Q: What surface of the target does this binder cover? The target is a winged helix-turn-helix domain-containing protein from Lentzea, and the design is a 72-residue minibinder.

Target: MSRRPLPDHPVRLALLDLLAEHGTLTSTQAAARLGESSGLCSFHLRKLAELGLIEEAPHQGGKARPWQLRWESDDEPAADESFSTLVHVTPQEMAEISASIRRLLFRYRDRGTRPPGAVAVTAEVRLLSGDPVR

Starting binder: MEIKNRYLSAEETPDGKWIIRDKNGKPITKAVPRKEAIEKLREKVLEYLKQDVPDKALHAMVRIYLGLKLLQ

Structure prediction before any mutation:
Amino acid sequence: MSRRPLPDHPVRLALLDLLAEHGTLTSTQAAARLGESSGLCSFHLRKLAELGLIEEAPHQGGKARPWQLRWESDDEPAADESFSTLVHVTPQEMAEISASIRRLLFRYRDRGTRPPGAVAVTAEVRLLSGDPVR
Amino acid sequence: MEIKNRYLSAEETPDGKWIIRDKNGKPITKAVPRKEAIEKLREKVLEYLKQDVPDKALHAMVRIYLGLKLLQ
Repeated sequence: MSRRPLPDHPVRLALLDLLAEHGTLTSTQAAARLGESSGLCSFHLRKLAELGLIEEAPHQGGKARPWQLRWESDDEPAADESFSTLVHVTPQEMAEISASIRRLLFRYRDRGTRPPGAVAVTAEVRLLSGDPVR
Repeated sequence: MEIKNRYLSAEETPDGKWIIRDKNGKPITKAVPRKEAIEKLREKVLEYLKQDVPDKALHAMVRIYLGLKLLQ
């Protein structure tokens, strides 16, 4: 008895889940993980790209072009975003995280020429050591 | 813990439950376990995906959904 097609939208959501879990995903990898055909996965990955949710990953010289989540939105003014999470790090790892965040933000602070569409963003980063809730 | 953007927020209460709020801060859910909050967001993302039309709300919703799922 031939297999009935699954509803298209749950497949699309499963592909988003896989992309979040693995960072990048080809249609062949998606098919193997979901138990679907690579053609079906390729179709839905392209639909997700048309919706603006994913994009092709940077070219690495290979033939297969993996997909990745598109976290960047359009050119609208930056929407306020915040998150908090718990990490378990050594004091050295915490210092490394702090330094990395400073380097990242400083790259955009003293620009000689601001690109078109740039907006002013105040960034606040809090790294709280101690005994976090848990 | 909290994941927030222009359209939605997901906030962890002190007892380890989660509340989803809309852009005005109004609760969409009661304080529920993380798995239930994820399922509620999944349902909303599926509703947006059925429209098959690019939408900034879809983008924001997907980010909150995936962010909440990726929390350990």

A: It covers a largely helical face, where the target's L13, L16, A20, L51, L53, L69 and W71 offer hydrophobic surface alongside its polar H9, R12, D17 and K47. The binder meets it mainly with two helices and the loop between them. Every structure and binding outcome here is computed, not measured. Each mutant is built on and compared with the template, the best design so far.

Q: What does Y48F do?

A: The binder's Y48, in helix 1, has no lasting contact with the target. The prediction is essentially unchanged, and the template stays. F48 finds no partner either, so the hydroxyl appears unimportant to the interface.

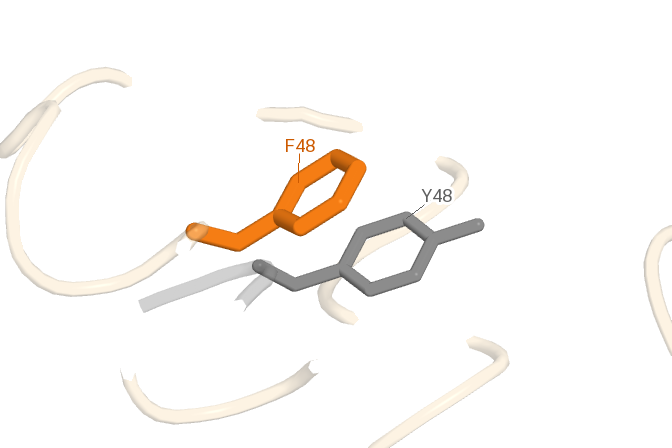
Y48F has no target residue near enough to draw; close-ups show the old side chain in gray, the new one in orange and target residues in blue. Each close-up shows one of several predicted models, with close polar atoms joined by dashes; the text follows the consensus of the predictions, so the two can differ.

Q: And G67K?

A: G67, in binder helix 2, makes no consistent target contact. This mutant comes out ahead in the prediction and becomes the template. K67 lies against the target's W71 and forms a salt bridge with its E81, plausibly outweighing losses that include the bridge from binder R6 to target E76.

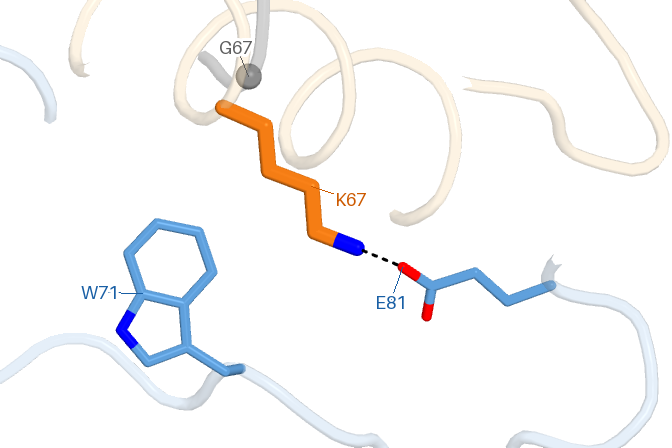
G67K is shown with target W71 and E81.

Q: What about E2I?

A: E2, in the binder's first strand, touches target S84, and their backbones share a hydrogen bond. Predicted binding holds level, so E2 stays. Isoleucine keeps the backbone bond, which needs no particular side chain.

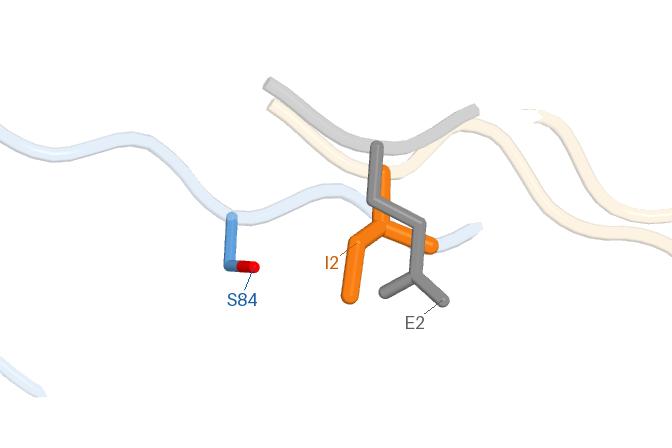
E2I is shown beside target S84.

Q: How does R63K fare?

A: R63, in binder helix 2, hydrogen-bonds to the backbone of target W71 and rests against W71 and E72. The modelled interaction is about as strong, and the template stands. Lysine preserves both interactions with W71, probably making it an adequate substitute.

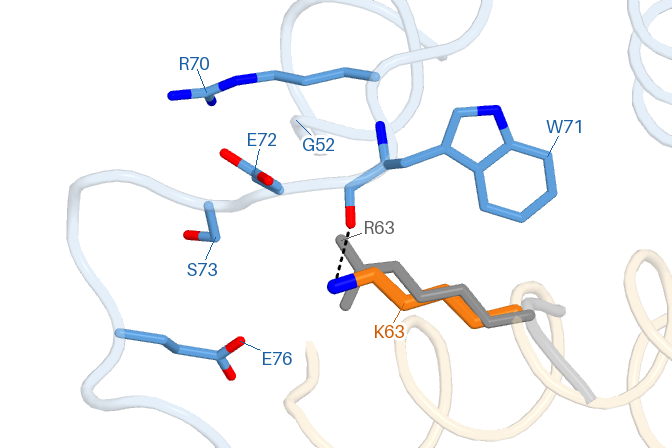
R63K is shown with target residues including R70, W71 and E72.

Q: What happens with D55W?

A: D55, in the loop between the binder's helices, only grazes target L51. The mutation is expected to hurt and is dropped. The mutant has no reliably predicted placement on the target, so contacts cannot explain why.

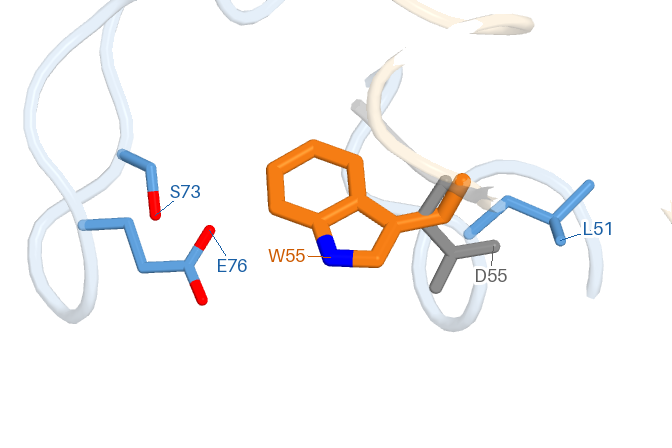
D55W is shown with target L51, S73 and E76.

Q: And Y48F+H59N?

A: Binder Y48 still lacks a partner, while H59, in helix 2, touches target G52 and L53 and hydrogen-bonds to the backbone of target L51. The pair makes little predicted difference and is not kept. F48 remains unengaged, and N59 retains the bond and the L53 contact, apparently covering histidine's role.

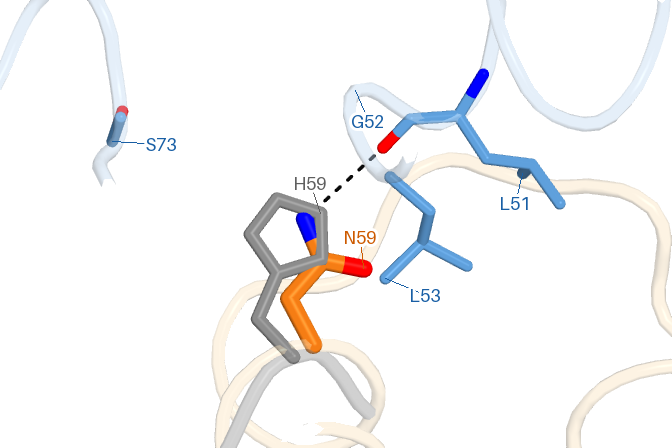
H59N is shown with target L51, G52, L53 and S73.

Q: What about R42V+L58F?

A: R42, in binder helix 1, lies against target L13 and forms a salt bridge with target D17. L58, in helix 2, touches target L51. The mutant comes out behind in the prediction, leaving the template in place. Its binding geometry is uncertain. Lost charge pairing or added bulk could be responsible, but neither mutation is tested alone.

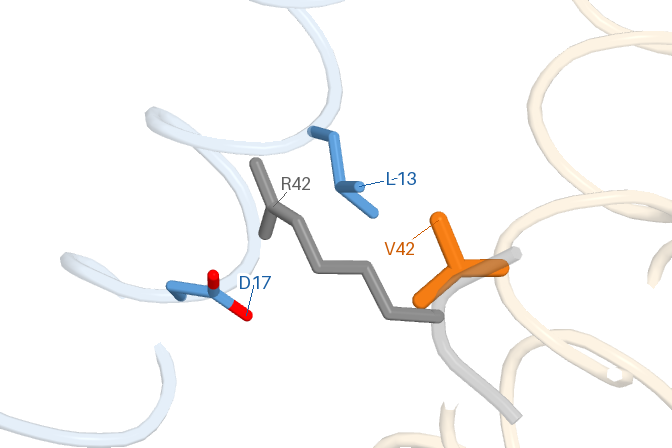
R42V is shown with target L13 and D17.

Q: What does K50Y do?

A: K50, in binder helix 1, rests on target H9. Expected affinity is about the same, so K50 stays. Tyrosine reaches target L6 as well as H9, but binder L49 stops packing against H9, so the changes may offset each other.

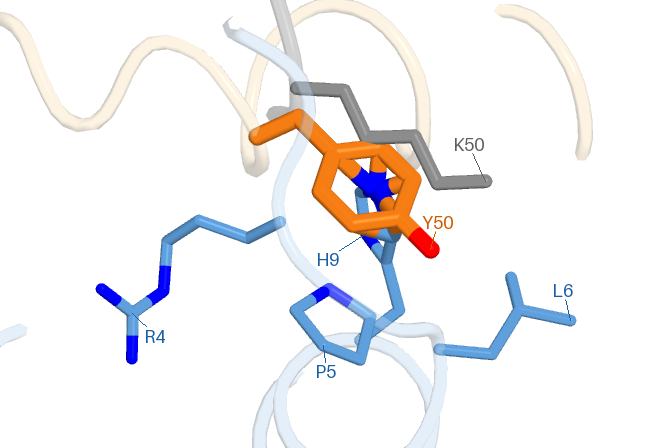
K50Y is shown with target R4, P5, L6 and H9.

Q: And next door, L49N?

A: Binder L49 packs against target H9 and hydrogen-bonds to it through its own backbone. The modelled interaction gets weaker, and the mutation is discarded. N49 still touches and bonds to H9, but binder K50 loses that contact. A small polar side chain may suit this spot less than a longer nonpolar one.

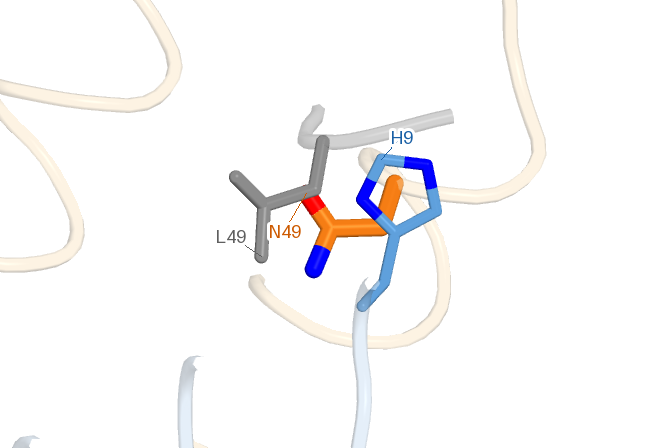
L49N is shown beside target H9.

Q: How about L66Q+L70I?

A: Both sit in binder helix 2, where L66 touches target L16, L69 and W71, and L70 touches target A20 and W71. The prediction hardly moves, and both leucines stay. Q66 keeps the L69 contact and hydrogen-bonds to the backbone of target L16, while I70 has no regular partner. The new bond may compensate for lost packing.

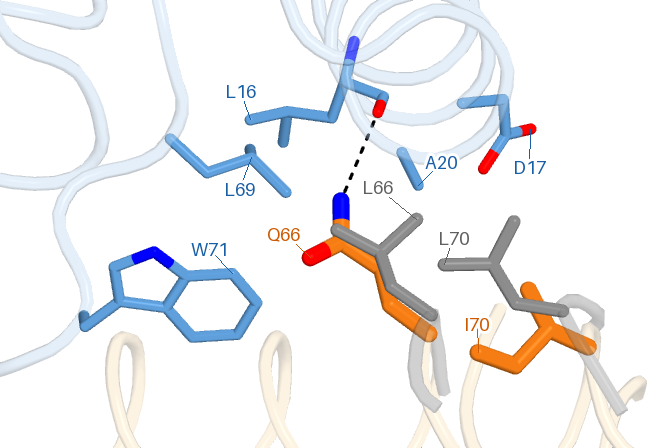
L66Q+L70I is shown with target L16, D17, A20, L69 and W71.

Q: What happens with R63N?

A: Binder R63 still contacts target W71 and E72, bonding to the W71 backbone. The mutation is expected to enhance affinity and enters the template. N63 lies against W71, and the binder shifts. Its H59 trades a hydrogen bond to the backbone of target L51 for one to that of target R70, its L66 reaches target A20, and its L49 loses hold of target H9. Since the long lysine changes little, a shorter side chain may be what permits this new seating.

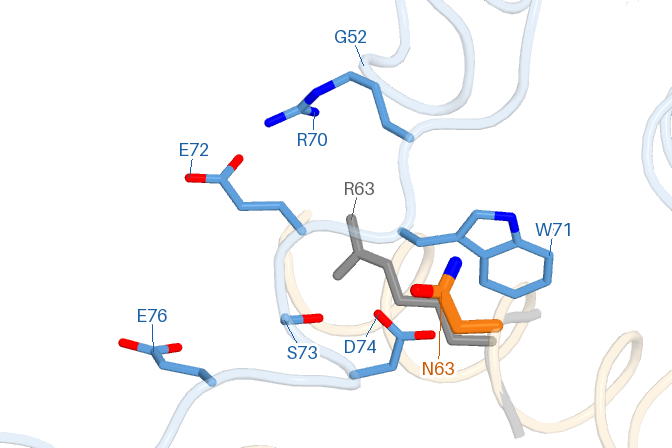
R63N is shown with target residues including R70, W71 and E72.

Q: And N5L?

A: N5, in a binder loop, has no stable target contact. The modelled interaction gets stronger, making this the template. L5 settles against target E72, probably using the nonpolar part of that residue to extend the interface.

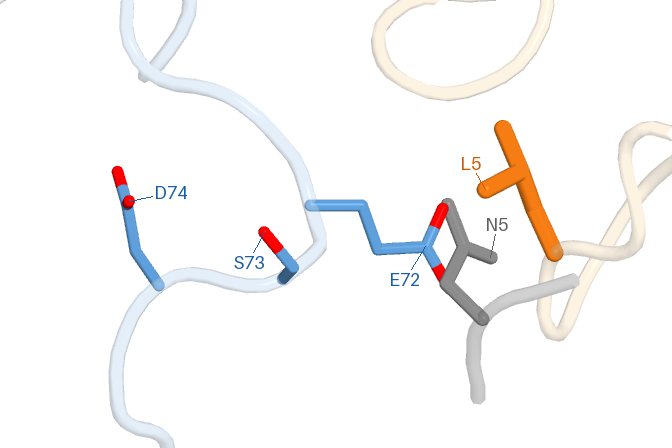
N5L is shown with target E72, S73 and D74.

Q: What about L49M+H59F?

A: In this template, binder L49 again touches target H9. Binder H59 contacts target L53, R70 and E72 and bonds to the R70 backbone. The pair is expected to help, and both are carried forward. M49 spans target H9 and R12, while F59 gives up the hydrogen bond but adds target W71 to its contacts. Broader packing is a likely reason, though the credit cannot be assigned to either mutation.

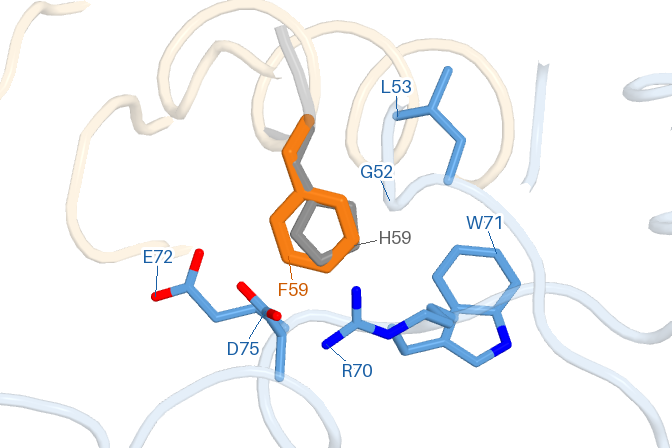
H59F is shown with target residues including L53, R70, W71 and E72, with the old binder laid onto the new pose.

Q: What does V62I do?

A: V62, in binder helix 2, sits against target L16 and L53. The mutant comes out far behind in the prediction, so valine stays. I62 touches the same residues, but binder L58 loses target L53, and the hydrogen bonds from binder R6 to target E72 and binder N63 to target R70 disappear. Although helix 1 gains contacts, the extra carbon may crowd a snug site and displace its neighbours.

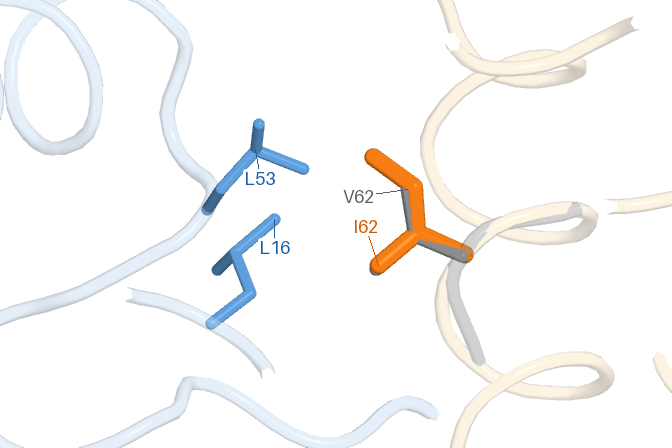
V62I is shown with target L16 and L53, with the old binder laid onto the new pose.

Q: And K50G?

A: Binder K50 has no persistent target contact in this template. The change is neutral in the prediction and is not adopted. G50 just brushes target P5. Together with K50Y, this suggests the side chain here matters little.

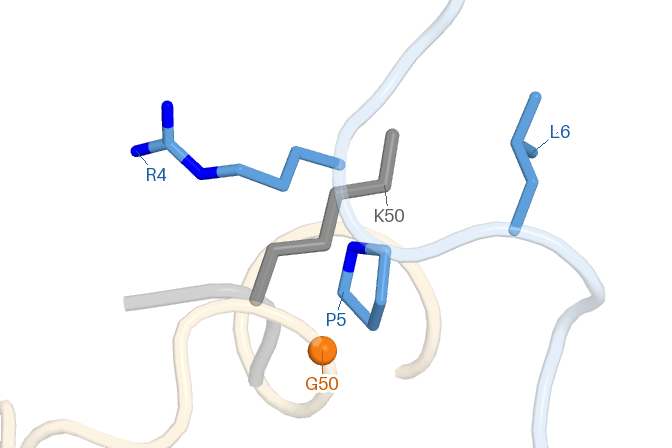
K50G is shown with target R4, P5 and L6.

Q: How does N63L fare?

A: Binder N63 now hydrogen-bonds to the backbones of target R70 and E72 while touching W71. The mutation is expected to reduce affinity, so N63 stays. Leucine keeps the W71 contact, but its side chain cannot make those bonds. Binder L5 and R6 lose target E72, and binder F59 loses target W71, despite new contacts near the binder's N-terminus. Asparagine's bonds probably help hold this target loop in place.

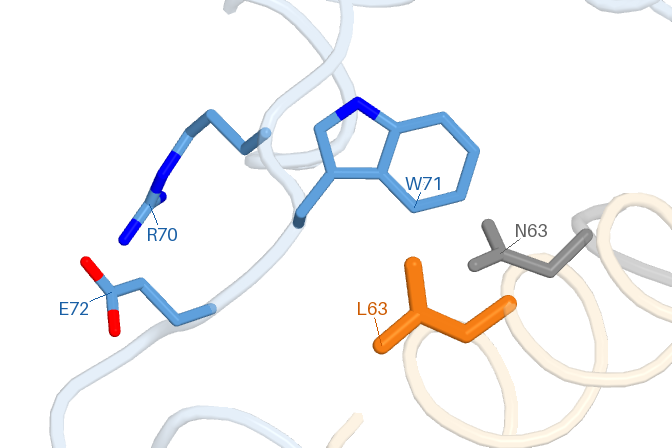
N63L is shown with target R70, W71 and E72.

Q: Which design is best overall?

A: The one carrying N5L+L49M+H59F+R63N+G67K. It comes out far ahead of the start in the prediction, with a confidently modelled interface.

Final binder: MEIKLRYLSAEETPDGKWIIRDKNGKPITKAVPRKEAIEKLREKVLEYMKQDVPDKALFAMVNIYLKLKLLQ

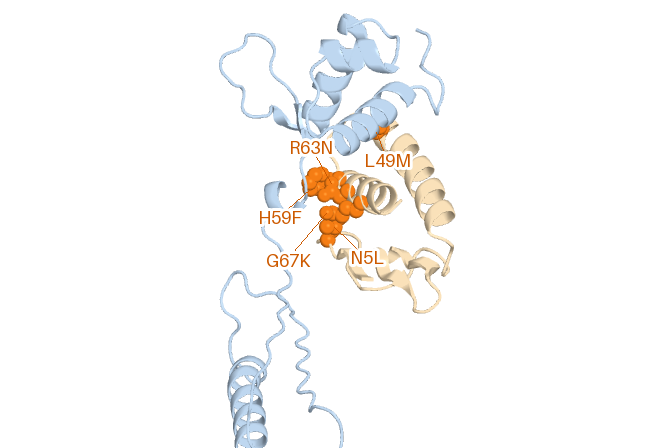
The final complex is shown with the target in pale blue, the binder in pale orange and side chains that differ from the start as orange spheres.

Q: So what does this target want from a binder?

A: The predictions favor a closely fitting hydrophobic face on helix 2, with binder L58, V62 and L66 covering target L53, L16, A20 and L69. Position 62 is best left as valine, whereas 66 and 70 tolerate at least one joint change. Around target R70, W71 and E72, they favor a short hydrogen-bonding asparagine at binder position 63, leucine at 5 and lysine at 67, which keeps its W71 contact but not its salt bridge in the final design. Methionine at 49 and phenylalanine at 59 are favored as a pair.

Binder R42 and L46 cover target L13, and charge pairs border the patch: binder D52 with target R12 and K47, binder K69 with target D17, and binder R6 with target E76. Binder Y65 also hydrogen-bonds to D17. None of these is tested alone. The changes tried at binder positions 2, 48 and 50 offer little. The predictions argue against extra bulk at 62 above all, and also against leucine at 63, asparagine at 49, tryptophan at 55 and R42V+L58F.